The target was the bacterial Holliday junction branch migration complex subunit RuvB.

Target sequence: MSSKQDPKNVEKAIEKTEYVVLDTTLRPTRWDDYIGQKHIKDNIKILLQAASERGHIPEHILFYGPPGLGKTTLAHLIAKETGRQMKITSGPAIEKVGDLASILTNLAAGDILFIDEIHRLNKIVEEILYPAMESGVLDIIIGKGPSARTIQLDLPPFTLIAATTRVAMISSPLRSRFSGGVFRLEFYSNEEIAKIPRRGSFKRNCQKKPVHAPHC

Starting binder: MDIFEELVELARELSEAIEEGNGDPEFVLVIFRYLIIRYERNKEKFSEEQRERLLKMLEKLADSIEEFLQ

Nothing here was measured: the structures and the effects on binding are all computational predictions.

## Design 1: V30I + Y39F

Both swaps fell in the binder's second helix, where V30 rested on target A101 and Y39 made no lasting contact. The variant was predicted to perform better than the starting binder and became the running best. I30 reached target G98 and S102 as well as A101, while F39 stayed out of the interface. The extra carbon probably filled space against the target helix, though neither swap was tested alone.

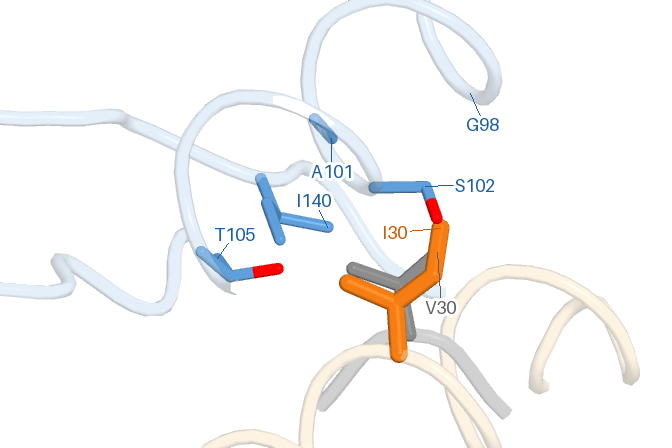
V30I, with the old side chain gray, the new one orange, and target residues including G98, A101 and S102 blue. In every panel, a dashed line is a polar contact in that particular model; the discussion ignores those that don't recur across predictions.

## Design 2: G23M + I31W

Binder loop residue G23 grazed target I142 and G143, and I31 in helix 2 sat among target I140, I142, I151 and L153. What followed from the swaps was weaker predicted binding. M23 met target I142, but W31 kept only I142 and I151, and the binder shifted, losing polar links to target R149 and S147. The indole may have been too bulky for this hydrophobic patch.

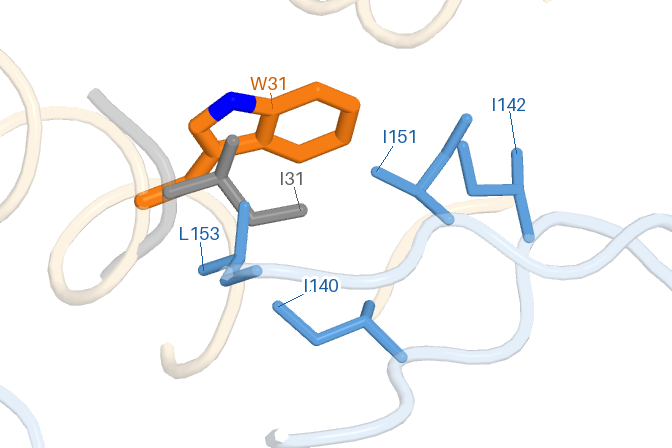
I31W among target I140, I142, I151 and L153.

## Design 3: I37L + K43L

Farther along helix 2, I37 leaned on target N106, and K43 had no regular partner on the target. Relative to the running best, predicted binding persisted essentially unchanged, and the pair was not kept. L37 still lay against target N106, suggesting that either aliphatic shape could serve, and L43 stayed clear.

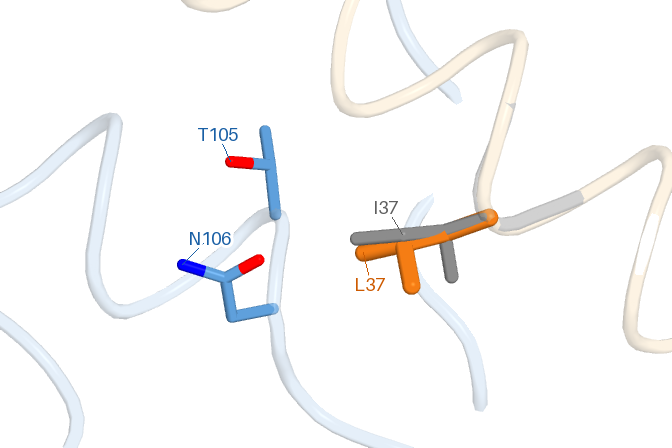
I37L near target T105 and N106, with the old binder superposed on the new pose.

## Design 4: E6Q + L10F

In helix 1, E6 sat near the like-charged target D154, and L10 touched target L153. This variant was predicted to perform worse than the running best. Q6 made no stable contact, while F10 spread across target I151, Q152 and L153. Less repulsion and more contact both sound helpful, so the contacts did not explain the loss.

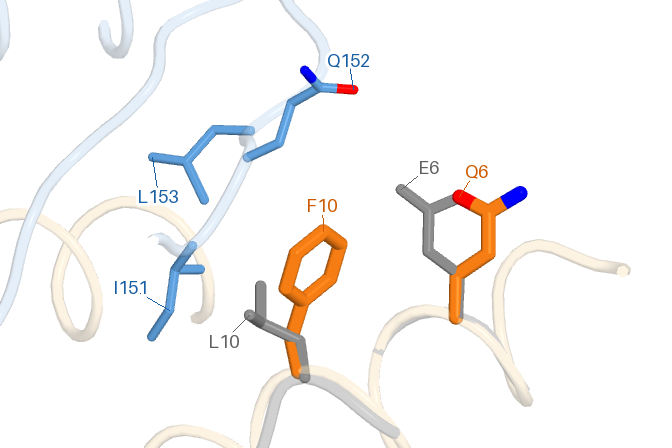
L10F and E6Q with target I151, Q152 and L153, the old binder superposed on the new pose.

## Design 5: E20K + E26F

Binder E20 formed a salt bridge with target R149, and binder E26 formed another with target K96, close to D99. The swaps brought a severe predicted impairment. The binder could no longer be placed reliably, leaving no new contacts to read. Reversing one charge and erasing the other plausibly removed attractions that had positioned it.

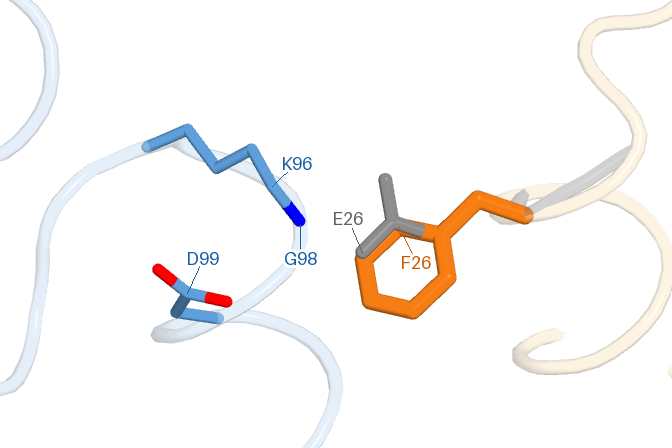
E26F near target K96, G98 and D99, with the variant superposed on the earlier pose.

## Design 6: E16D + A17L

In helix 1, E16 also paired with target R149, while A17 only brushed target I142 and R149. Computed binding stayed about level with the running best, which was retained. The shorter D16 scarcely reached the arginine. L17 settled against target I142, R149 and I151, but binder I31 lost much of its packing, so gains and losses may have cancelled.

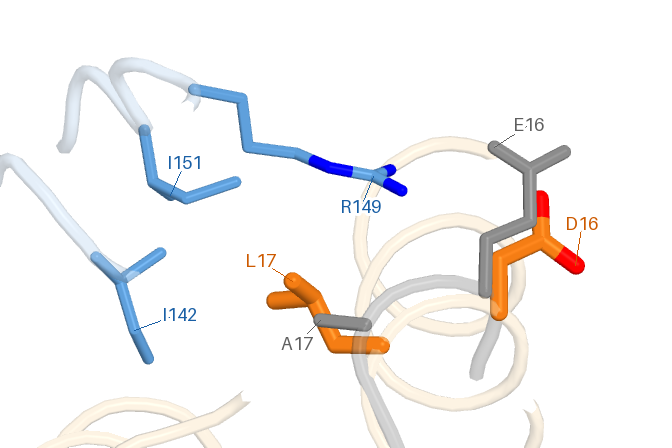
A17L and E16D beside target I142, R149 and I151.

## Design 7: E26H + I37H

Histidines replaced binder E26, the partner of target K96, and binder I37, which lay on target N106. The variant fared worse than the running best in the prediction. H26 held no lasting contact, and H37 only skimmed target T105 and N106. Polar and mostly neutral, histidine was probably a poor substitute for either a carboxylate or an aliphatic group.

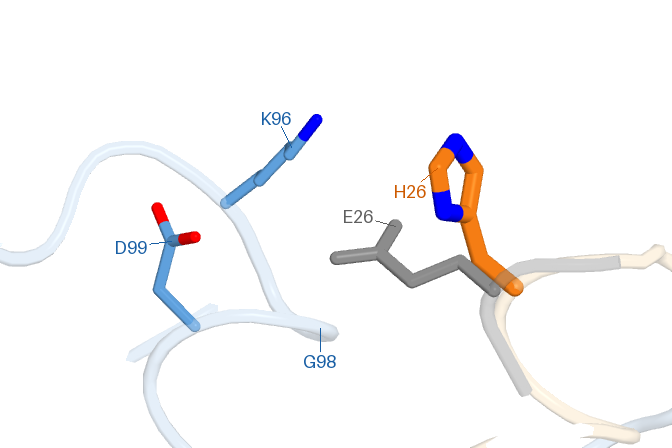
E26H beside target K96, G98 and D99.

## Design 8: L10Y + I31V

Binder L10 and I31 both touched target L153, and I31 also reached target I140, I142 and I151. The changes led to impaired binding in the model. Y10 lay on target I151 and L153 and hydrogen-bonded to the Q152 backbone, but V31 retained only target I140. Thinner packing at the centre may have outweighed the new bond, or the ring itself may have fitted poorly.

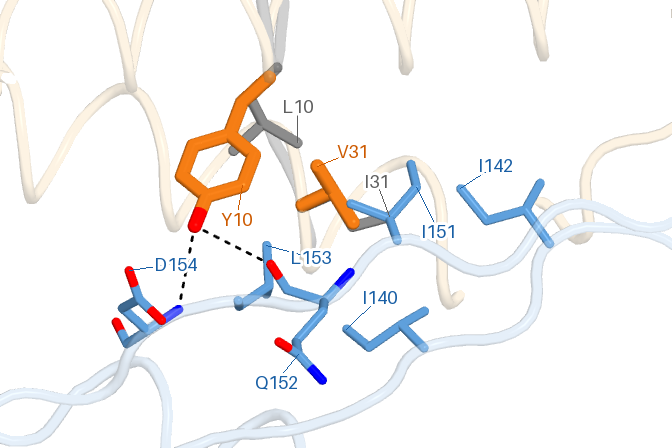
I31V and L10Y against target I140, I142 and I151 through D154.

## Design 9: L10F + F27E

Binder L10 rested on target L153, while F27 in helix 2 spanned target V97, G98, I140 and I142. Relative to the running best, predicted binding deteriorated sharply, and no convincing arrangement of the complex emerged. L10F had accompanied a milder loss in design 4, which pointed toward F27E: burying a carboxylate among hydrophobic groups is costly.

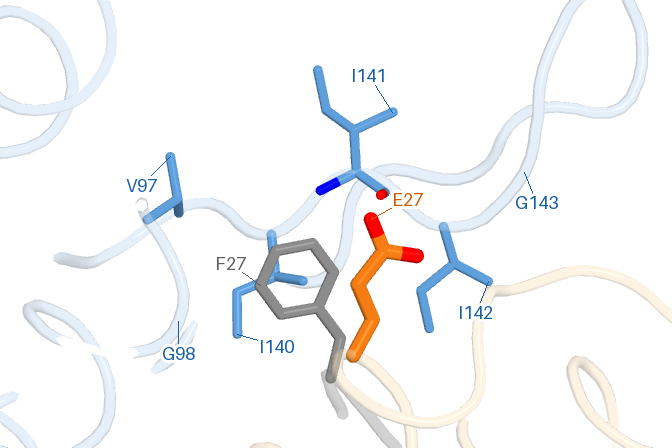
F27E with target V97, G98, I140 and I142.

## Design 10: F27L + R41K

Binder F27 covered that same patch, and R41, late in helix 2, hydrogen-bonded to the backbone of target L107 and touched A108. The variant was predicted to perform on par with the running best and was not adopted. L27 kept only target I140, and K41 had no persistent contact. The thinner interface did not explain the tie, though preserving hydrophobicity and charge may have sufficed.

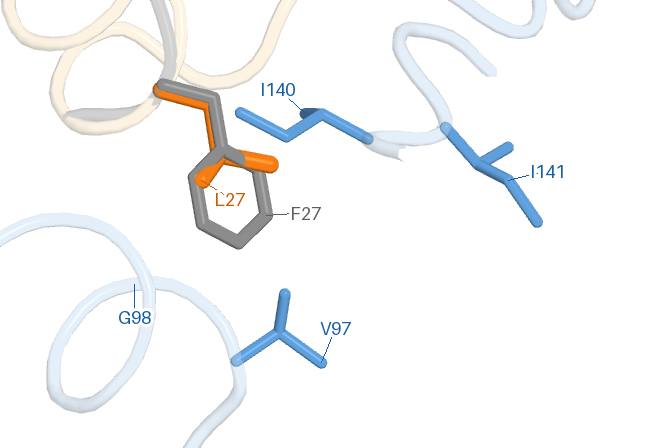
F27L near target V97, G98 and I140, with the old binder superposed on the new pose.

## Design 11: A17G + D24I

Binder A17 lightly touched target I142 and R149, and D24 in the binder's loop grazed the same isoleucine. What followed was a drop in predicted binding. Both new residues made only glancing contacts, and binder I31 came off target I142. Glycine may have loosened helix 1, or the loop may have missed its aspartate.

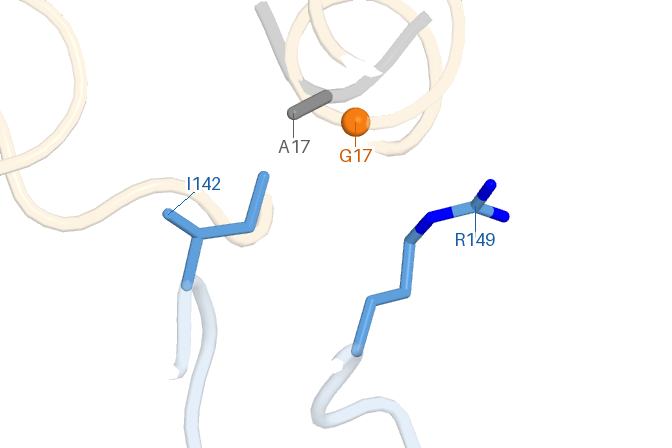
A17G beside target I142 and R149.

## Design 12: R38Q + R41Y

In helix 2, R38 just reached target D154, and R41 held the target loop at L107 and A108. Modelled binding deteriorated relative to the running best. Neither replacement kept a steady contact, and the binder moved on the target. Since lysine had been tolerated at 41, lost positive charge was a plausible cause.

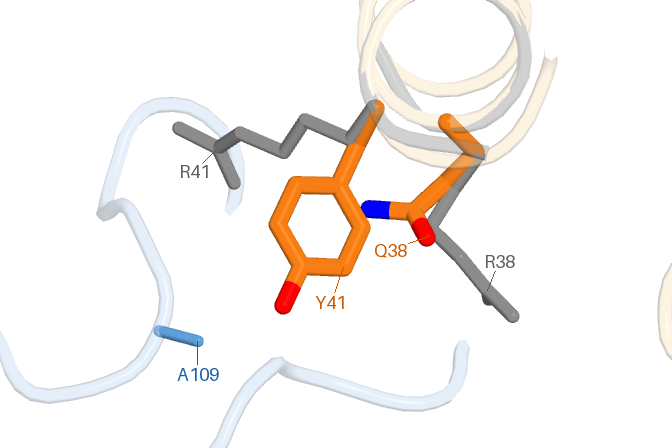
R41Y and R38Q with target A109, the old binder superposed on the new pose.

## Design 13: L10V + E13Q

On helix 1, L10 contacted target L153, while E13 hardly reached target R149 and I151. The variant was predicted to outperform the running best and took its place. V10 kept target L153, Q13 packed against target I151, and binder E6 and R38 gained contacts with target D154. The smaller valine may have let the helices settle against this strand, although Q13 could equally deserve credit.

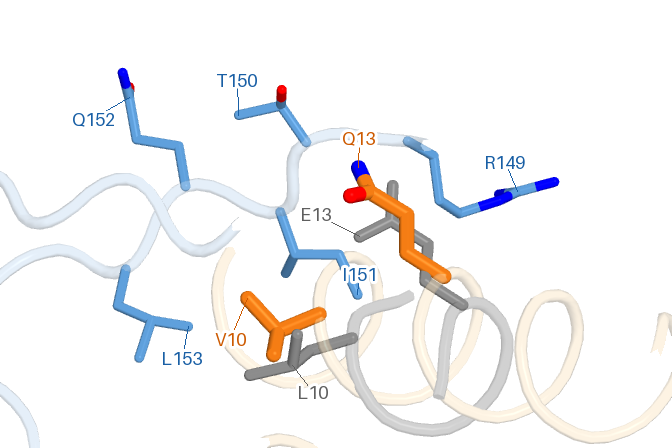
L10V and E13Q along target R149 through L153.

## Design 14: Q13S + E26A

The binder's new Q13 lay on target I151, and its E26 still paired with target K96. Shortening both impaired predicted binding. S13 maintained the contact with target I151, but A26 engaged nothing, making the lost salt bridge the likelier explanation.

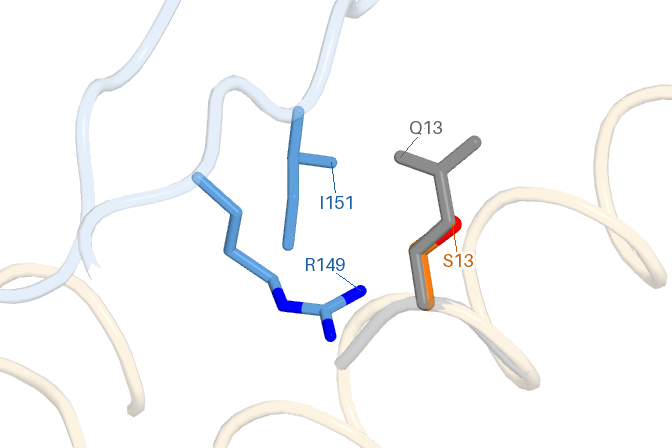
Q13S near target R149 and I151, with the old binder superposed on the new pose.

## Design 15: E16Q + I37W

Binder E16 bridged to target R149, and binder I37 sat on target N106. Compared with the running best, computed binding declined. Q16 touched the arginine without pairing charges. W37 reached target L107, A108 and P156, while binder R41 lost its hold on that loop, so the indole seemed to displace an existing interaction.

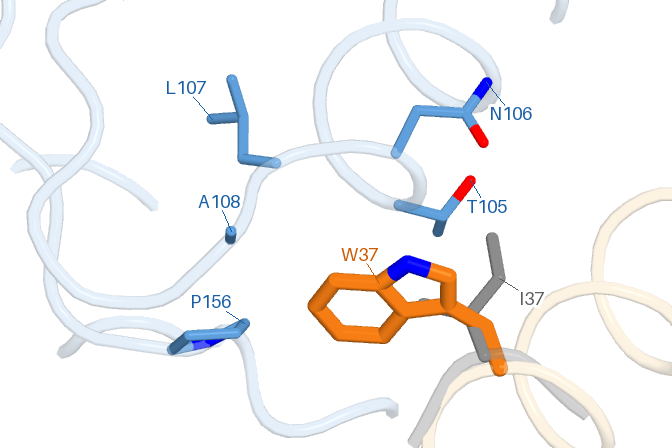
I37W beside target N106, L107, A108 and P156.

## Design 16: G23A + I37L

Binder G23 barely met target I142 and G143, and binder I37 rested on target N106. The variant performed better in the prediction and became the running best. A23 packed against target I142, and neighbouring binder N22 gained contact with target G143 and a hydrogen bond to the K144 backbone, although binder I31 left I142. L37 kept target N106. I37L had been part of a neutral pair earlier, which suggested, without proving, that the alanine helped by seating the loop.

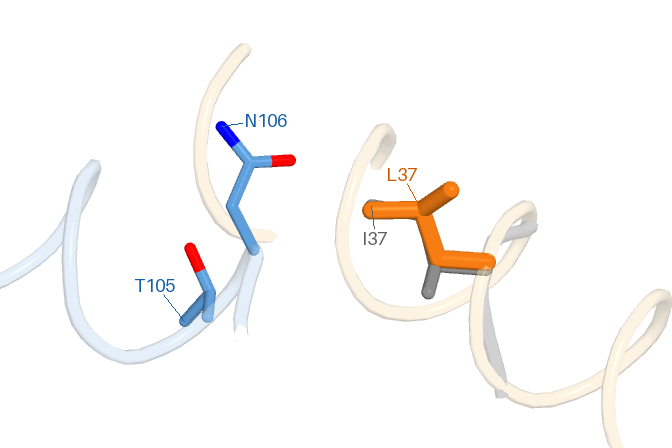
I37L beside target T105 and N106.

## Design 17: L14F + E20R

In helix 1, L14 skimmed target I142 and I151, and E20 paired with target R149. The result of these swaps was poorer predicted binding. F14 pressed against both isoleucines, but R20 set a positive charge beside target R149, and the salt bridge from binder E16 vanished too. Repulsion probably outweighed any added packing.

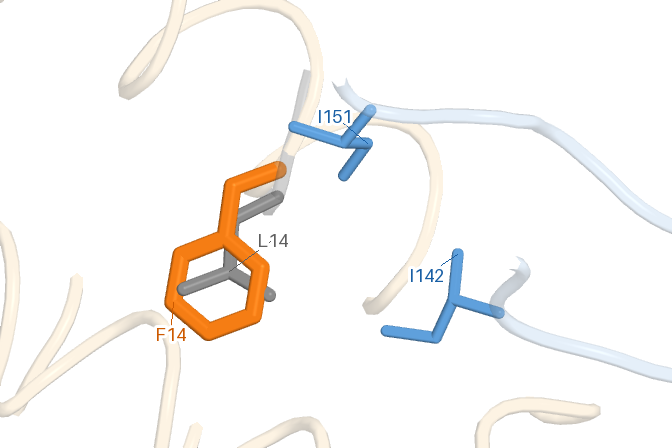
L14F against target I142 and I151.

## Design 18: L14A + R41M

Binder L14 lay at the edge of target I142 and I151, while binder R41 bonded to the backbone of target N106 and L107 and touched A108. Relative to the running best, predicted binding deteriorated greatly. M41 could not make those bonds, A14 barely reached target I151, and binder F27 and I31 lost target I142 and L153, respectively. L14 may have braced those side chains from within the binder, though the two swaps could not be separated.

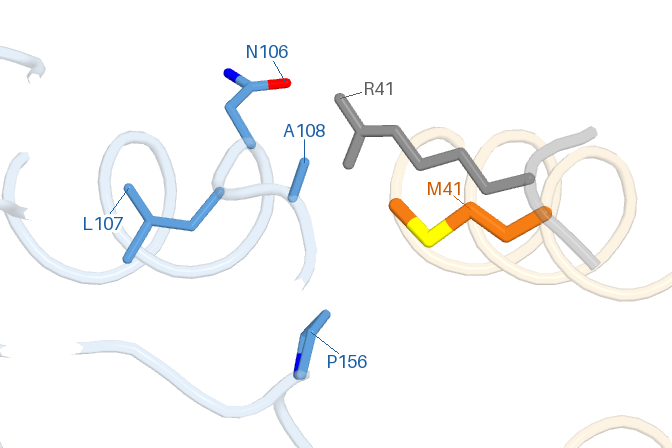
R41M near target N106, L107, A108 and P156.

## The final design

The overall best was design 16, carrying L10V + E13Q + G23A + V30I + I37L + Y39F. It was predicted to bind far better than the starting binder, with a confidently modelled interface.

Final binder: MDIFEELVEVARQLSEAIEEGNADPEFVLIIFRYLILRFERNKEKFSEEQRERLLKMLEKLADSIEEFLQ

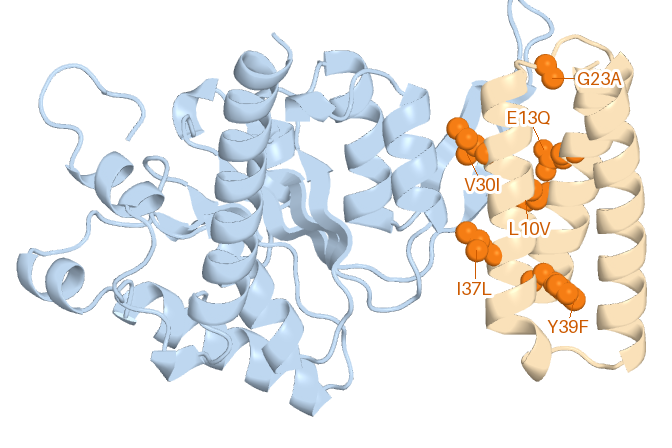
The final complex, with the target pale blue, the binder pale orange, and side chains that differ from the start as orange spheres.

## What this target wants

The predictions favored a hydrophobic centre of moderate bulk: phenylalanine or leucine at binder position 27, isoleucine at 30 against the target helix, and isoleucine at 31 against target I140, I151 and L153. Binder Y34, never varied, lay across target T105, L153 and D154. Around this centre, the gains came with modest swaps, always in pairs, including valine at 10, glutamine at 13, alanine at 23 and leucine at 37.

At the rim, the predictions favored acids at binder positions 16 and 20 facing target R149, glutamate at 26 facing target K96, and a positive residue at 41 near the target's N106 to A108 loop. They disfavored designs with an acid at 27, a positive charge at 20, a neutral residue at 26 or 41, or an aromatic ring at 10, 14, 31 or 37, even where the ring touched more of the target.